# Side-chain swaps in a minibinder against a GreA/GreB domain protein

This site asks two helices to cover a mixed surface, where aromatic and aliphatic side chains lie among charged groups and polar loops. The target is a Flavobacteriaceae protein containing a transcription elongation factor GreA/GreB C-terminal domain, and the binder has 72 residues.

Target sequence: MKYKRLQVEKEEYAVLKQLLHLEGPALASSMPKHLYKLQAELREANVLNEADMVDDVVRLNSLVTISTMDNSWTNTFRLVLPTKSNAKEKKISVLLPMGAAVLGYAKGDPIQWEFPGGIKELKVVDVVQHTTQEK

Starting binder: NRIERRLLRLLRRLQRRYAELGERVYILHRKVSEGIGTEEDKRERDRVFDESLDVGEAIVKTRAAIRAVRAQ

Computed backbone of the complex, before any changes:
């Protein structure tokens, strides 16, 4: 992990904390493992002002490419808030396992993702930041 | 609460489907990574993974609907 802990912009951090709070005990089931992991990682995150944000870290609205460690499987998607989710357009909610696994990680980082049945180790191959207001 | 119970049943069904799709993706991927997977296996893996994203989106929306019902 390039930066040792998640790197998260201040306003995005506030939004993510609110989303995860809504996923807590208010529902019939316990928080899903991938969201519990993200919540724990956010507690240790380096929270930065926009001016200090690094450009190689996955953010909301980033275009992200992930792959298996042997490069035999690659996937590219845009990480979005749940209200902007559209699987057909490859806009993947931060609340899905794949979205939660990449948030705040840097290009080149290994990521752990628990897909049911056993794919666990992926890597962030590329991060392209989105500069429009479609966040 | 009839609406809440219906939503909870839907959530359980979607979670089961998500797990089934995930297991199928894993099996197909293992064949490919072990060098015994065909090009058809690769395409099926990718298709099943895309379906799992659709099911995952439905799970997120269903959990939000349950939360909304409970807030009333």
């Amino acid at each position: 992990m390039k930066y040792k802990r998640l790197q998260v912009e201040k306003e995005e951090y506030a939004v993510l904390k609110q989303l995860l709070h809504l996923e807590g005990p208010a529902l019939a089931s316990s928080m899903p493992k991938h969201l519990y992991k993200l919540q724990a990682e956010l507690r240790e995150a380096n929270v930065l002002n926009e001016a200090d944000m690094v450009d190689d870290v996955v953010r909301l609205n980033s275009l992200v490419t992930i792959s298996t460690m042997d490069n035999s499987w690659t996937n590219t998607f845009r990480l979005v808030l749940p209200t902007k989710s559209n699987a057909k357009e490859k806009k993947i909610s931060v609340l899905l396992p794949m979205g939660a696994a990449v948030l705040g990680y840097a290009k080149g980082d290994p990521i752990q993702w628990e897909f049911p049945g056993g794919i666990k180790e992926l890597k962030v191959v590329d991060v392209v930041q989105h500069t429009t207001q479609e966040k | 609460n009839r609406i809440e119970r219906r939503l909870l049943r839907l959530l359980r069904r979607l979670q089961r489907r998500y797990a089934e799709l995930g297991e199928r993706v894993y099996i197909l991927h293992r064949k490919v990574s072990e060098g015994i997977g065909t090009e058809e296996d690769k395409r099926e893996r990718d298709r099943v993974f895309d379906e799992s994203l659709d099911v995952g989106e439905a799970i997120v929306k269903t959990r939000a609907a349950i939360r909304a019902v409970r807030a009333q």

All structures and binding changes here are predicted by a model, not measured. Each round alters the parent, the best design so far, and is compared with it.

## Round 1: Alanine in place of Gly22, glycine in place of Ser33

In binder helix 1, Gly22 grazes target Phe115 and Pro116, and Ser33 grazes target Asp70. In this binder, the pair is predicted to reduce binding. No reliable pose emerges to explain why, and neither swap is kept.

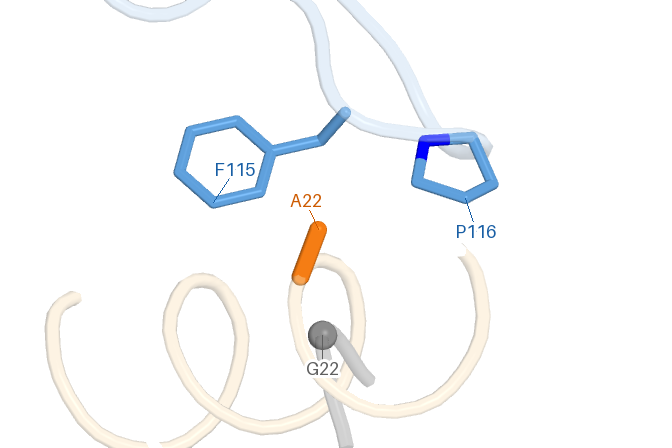
Alanine in place of Gly22 near target Phe115 and Pro116, with the old residue gray, the new orange and the target's blue. In every panel, a dashed line is a polar contact in that particular model; the description keeps to bonds found in a majority of the models.

## Round 2: Methionine in place of Gly22

Gly22, at the edge of target Phe115 and Pro116, now changes alone. It would seem that methionine leaves predicted affinity higher. It lies against target Trp113 and Phe115, probably because its long, flexible chain can reach their rings. Met22 is carried forward.

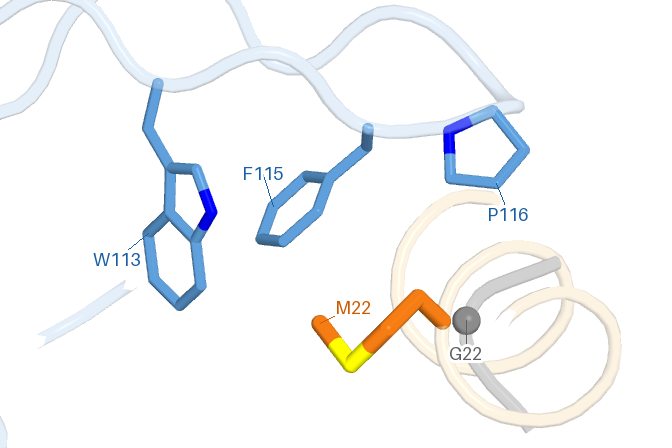
Methionine in place of Gly22, with target Trp113, Phe115 and Pro116.

## Round 3: Tryptophan in place of Val25

In the parent, Val25 of helix 1 rests on target Trp73. Per the model, tryptophan probably enhances recognition greatly. It keeps that contact and adds target Trp113, Phe115 and Lys120, suggesting that the broad indole covers aromatic surface that valine leaves open. Trp25 joins the parent.

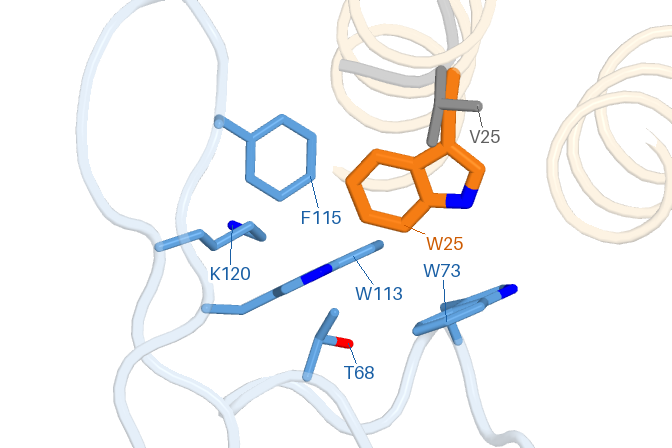
Tryptophan in place of Val25, with target Trp73, Trp113, Phe115 and Lys120.

## Round 4: Glutamine in place of Trp25, glycine in place of Ser33

Trp25 spans target Trp73, Trp113, Phe115 and Lys120, while Ser33 skims target Asp70 and Ser72. These swaps reduce modelled binding and are dropped. Gln25 retains only Phe115, and Gly33 skims Asp70. Lost aromatic packing is a plausible cause, though this round cannot separate the swaps.

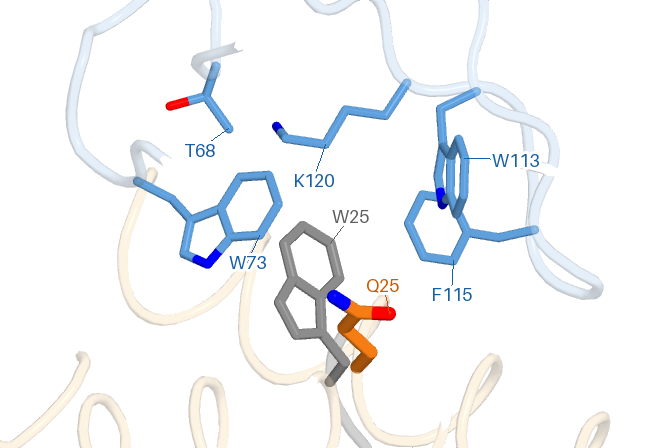
Glutamine in place of Trp25, with target Trp73, Trp113, Phe115 and Lys120.

## Round 5: Methionine in place of Arg67

Arg67, in helix 2, forms a salt bridge with target Glu23 and contacts target Leu22, Ala26 and Leu27. Methionine appears to leave computed affinity lower. It still meets Leu22 and Ala26 but cannot pair with the glutamate, which may explain the loss. Arg67 stays.

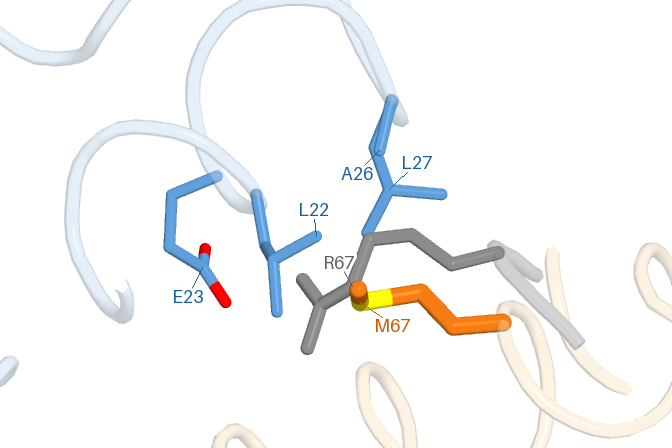
Methionine in place of Arg67, with target Leu22, Glu23, Ala26 and Leu27.

## Round 6: Glutamate in place of Arg6, glutamine in place of Trp25

Arg6, in helix 1, has no lasting target contact, whereas Trp25 sits on the target's aromatic cluster. Per the model, the pair probably impairs recognition severely. Glu6 also finds no partner, and Gln25 again holds only target Phe115. Suspicion falls on the missing indole, though a charge effect remains possible. The parent stands.

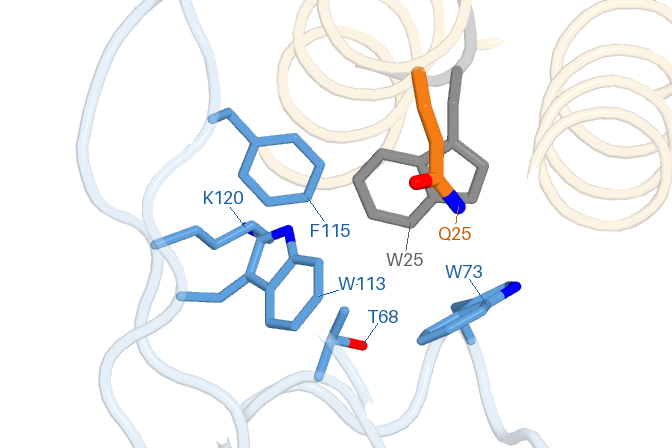
Glutamine in place of Trp25, beside target Trp73, Trp113, Phe115 and Lys120.

## Round 7: Glutamate in place of Trp25, glutamine in place of Phe49

Phe49, in helix 2, shares target Trp73 and Trp113 with binder Trp25 and also contacts target Asn75 and Met98. In this binder, replacing both rings sharply reduces predicted binding. The complex is too uncertain to assign contacts, but polar groups presumably suit this hydrophobic patch poorly. Both rings stay.

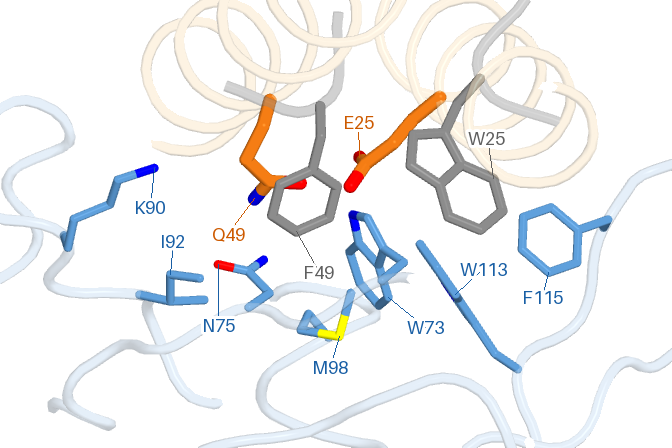
Glutamate in place of Trp25 and glutamine in place of Phe49, with target Trp73, Met98, Trp113 and Phe115.

## Round 8: Lysine in place of Ser33

Ser33 lightly brushes target Asp70 and Ser72. It would seem that lysine leaves modelled affinity far lower. Lys33 only grazes Asp70, without the salt bridge their charges might suggest. The contacts do not explain so large a loss. Serine remains.

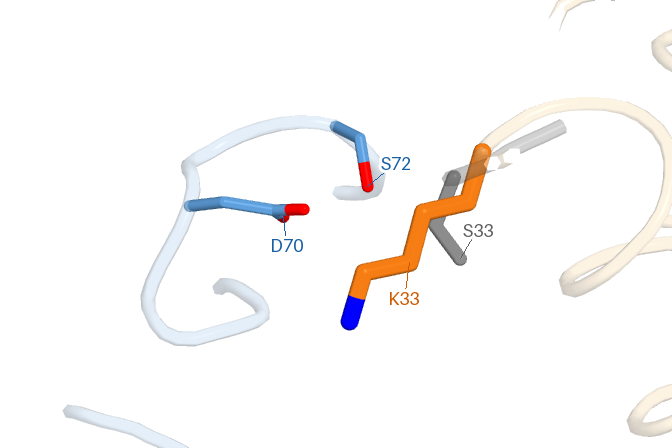
Lysine in place of Ser33, with target Asp70 and Ser72.

## Round 9: Tryptophan in place of Glu57

Glu57, in helix 2, leans on Ser85 in a target loop. Per the model, tryptophan probably impairs recognition greatly. It touches target Pro82 as well as Ser85, but this largely polar loop may prefer a smaller hydrogen-bond acceptor to a bulky ring. The swap is dropped.

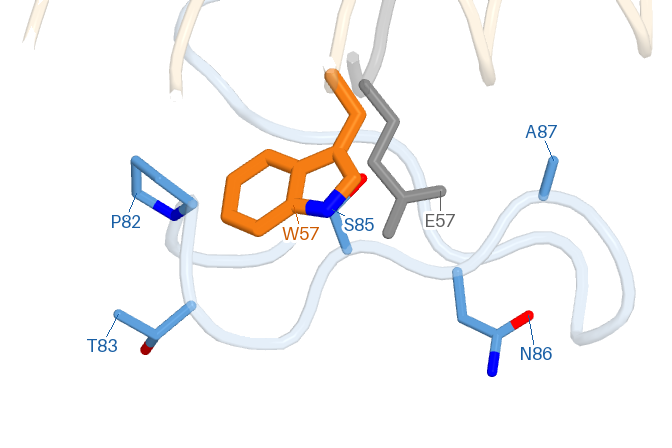
Tryptophan in place of Glu57, with target Pro82, Ser85 and Asn86.

## Round 10: Glutamine in place of Trp25

Trp25, covering target Trp73, Trp113, Phe115 and Lys120, is the only change. The swap strongly reduces predicted binding. Gln25 keeps just Phe115, and binder Phe49 loses target Trp113, so the indole may both cover the cluster and support the neighboring ring. The contacts leave unclear why the loss in round 4 is milder. Trp25 is retained.

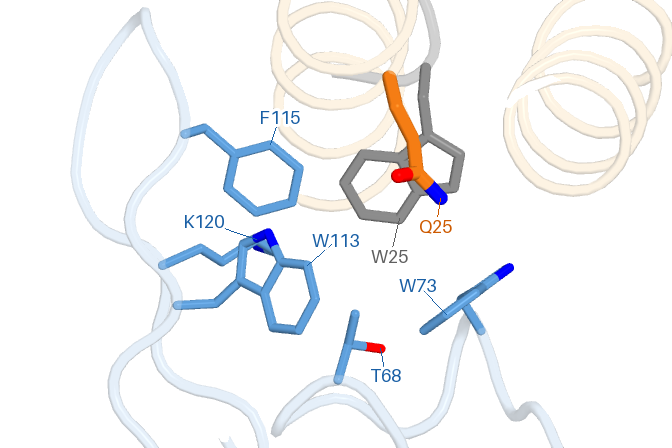
Glutamine in place of Trp25, near target Trp73, Trp113, Phe115 and Lys120.

## Round 11: Tryptophan in place of Tyr18, threonine in place of Asp50

Tyr18 of helix 1 rests on target Pro97, and Asp50 of helix 2 forms a salt bridge with target Lys90. Together the swaps seem to leave computed affinity much lower. Trp18 adds target Pro116, while Thr50 has no stable partner. The broken bridge, the larger ring or both could be responsible, and neither swap is kept.

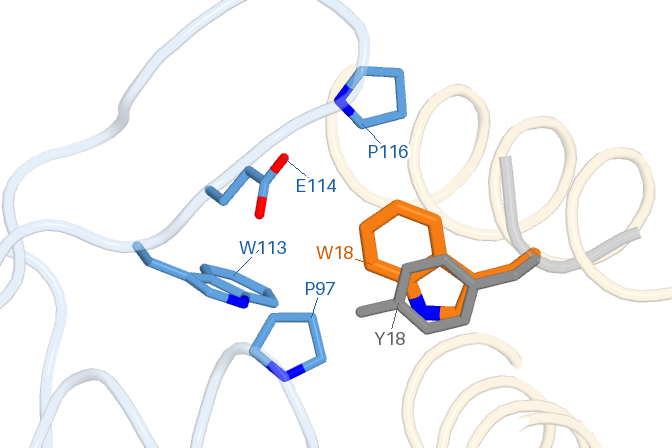
Tryptophan in place of Tyr18, with target Pro97, Trp113 and Pro116.

## Round 12: Glutamine in place of Glu23, valine in place of Asp54

The binder's Glu23, in helix 1, makes no persistent contact, and Asp54, in helix 2, grazes target Ala87. Per the model, the pair probably enhances recognition. Neither new residue gains a contact, but binder Glu57 now hydrogen-bonds to target Ser85 and the Asn86 backbone. Shedding negative charge may help it settle there, though neither swap can be credited alone. Both are carried forward.

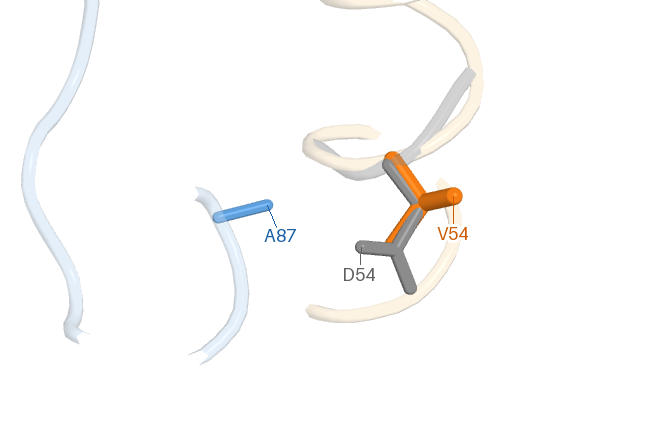
Valine in place of Asp54, with target Ala87.

## Round 13: Alanine in place of Ser33, leucine in place of Val54

Ser33 skims target Asp70 and Ser72, and Val54 skims target Ala87. In this binder, the pair does not appreciably alter predicted binding. Ala33 sits much as serine does, while Leu54 settles against target Ala87 and Lys88. Extra packing at this edge may be worth little. The parent is unchanged.

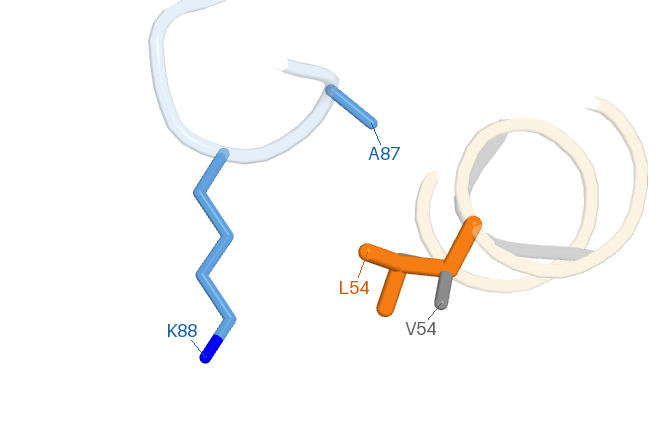
Leucine in place of Val54, with target Ala87 and Lys88.

## Round 14: Leucine in place of Arg67

Arg67 now pairs with target Glu23, lies against target Leu22 and hydrogen-bonds to that leucine's backbone. The swap would seem to leave expected affinity lower. Leu67 meets only target Ala26, and binder Glu57 loses its hydrogen bonds. As with methionine, a nonpolar chain apparently cannot replace arginine's polar interactions, so Arg67 stays.

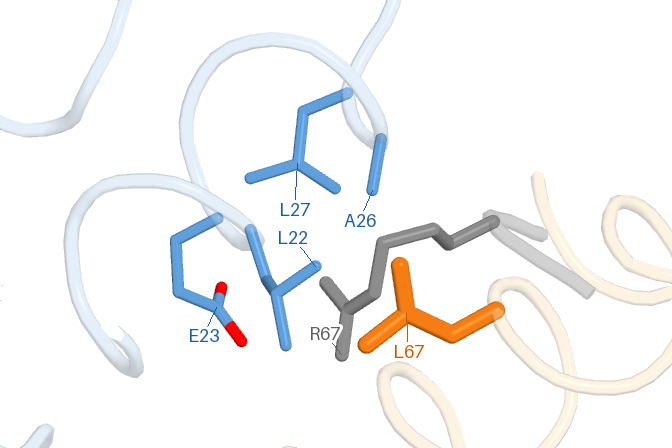
Leucine in place of Arg67, with target Leu22, Glu23, Ala26 and Leu27.

## Round 15: Lysine in place of Arg70

Arg70, near the end of helix 2, donates a hydrogen bond to the backbone of target Ala26. Per the model, lysine probably leaves recognition intact. It merely brushes target Ala26 and Leu27, suggesting that the bond contributes little. The parent keeps arginine.

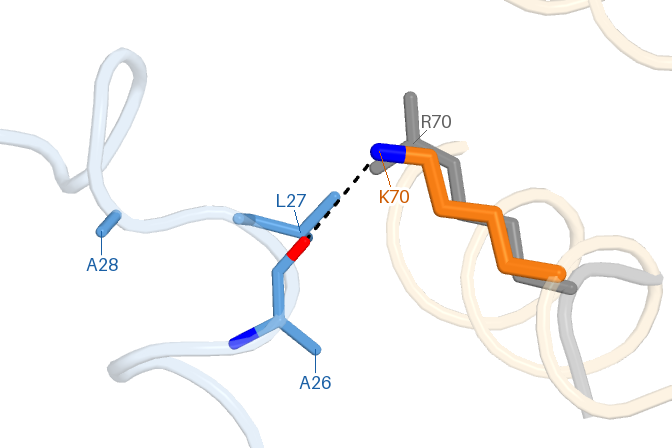
Lysine in place of Arg70, with target Ala26, Leu27 and Ala28.

## Round 16: Alanine in place of Leu8, proline in place of Leu53

Leu8 of helix 1 grazes target Ala28, while Leu53 of helix 2 presses against target Lys90 and Ile92. The pair reduces modelled binding and is dropped. Ala8 has no lasting contact, and Pro53 meets target Ala87 and Ile92. Proline lacks a backbone amide hydrogen and may distort the helix, but its effect is not isolated.

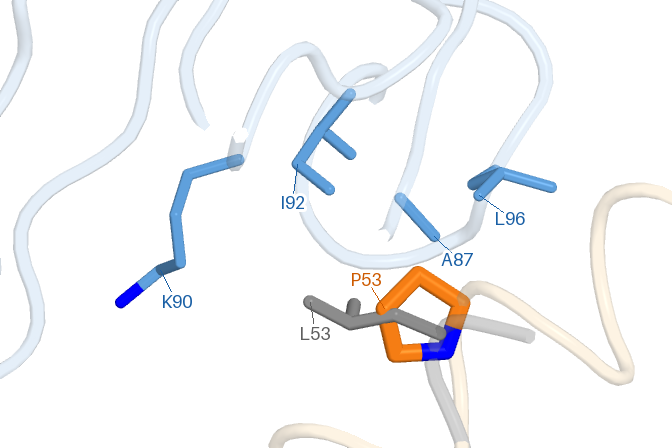
Proline in place of Leu53, with target Ala87, Lys90 and Ile92.

## Round 17: Tyrosine in place of Phe49

Phe49 nestles among target Trp73, Asn75, Met98 and Trp113. It would seem that tyrosine leaves predicted affinity about where it was. It keeps all those partners except Met98, so the shared ring probably does most of the work. Phenylalanine remains.

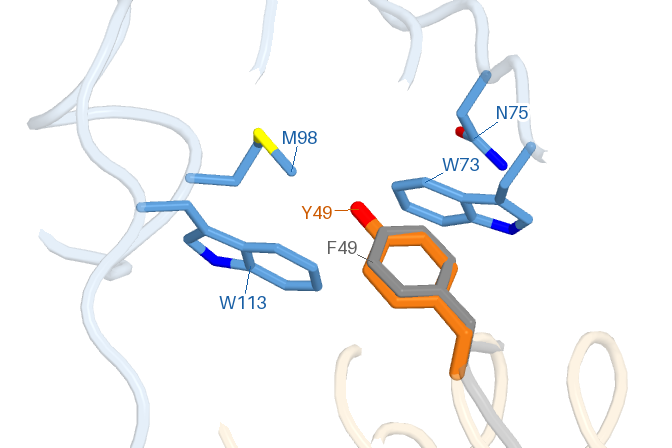
Tyrosine in place of Phe49, with target Trp73, Asn75, Met98 and Trp113.

## The top-ranked design

The round 12 variant, carrying Met22, Gln23, Trp25 and Val54, ranks highest. Its interface is confidently modelled, and its predicted binding is far better than the starting binder's.

Final binder: NRIERRLLRLLRRLQRRYAELMQRWYILHRKVSEGIGTEEDKRERDRVFDESLVVGEAIVKTRAAIRAVRAQ

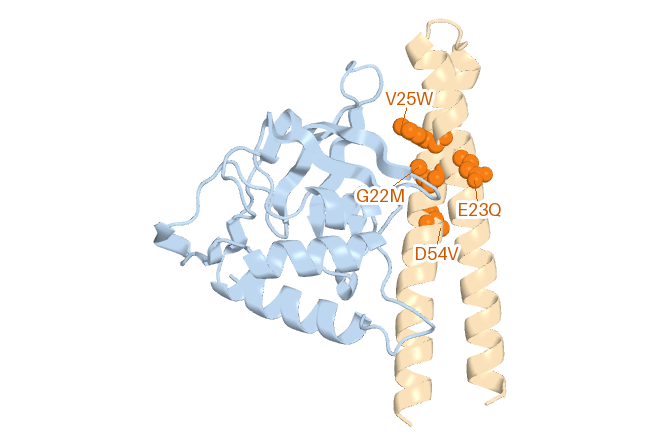
The final complex, with the target pale blue, the binder pale orange and side chains that differ from the start as orange spheres.

## What this target wants

The predictions favor large hydrophobic side chains over target Trp73, Trp113 and Phe115: tryptophan at binder position 25, methionine at 22, and phenylalanine or tyrosine at 49. Along helix 2, they favor Glu57 facing the target's Ser85 loop and Arg67 pairing with target Glu23. Neutral residues at binder positions 23 and 54 are favored as a pair, and position 70 accepts arginine or lysine. Keeping binder Tyr18, Asp50 and Leu53 looks prudent, although each is tested only alongside another swap.

In the binder, the predictions argue against glutamine at 25, polar replacements for the rings at 25 and 49 together, lysine at 33, tryptophan at 57, nonpolar chains at 67 and, less certainly, proline within helix 2.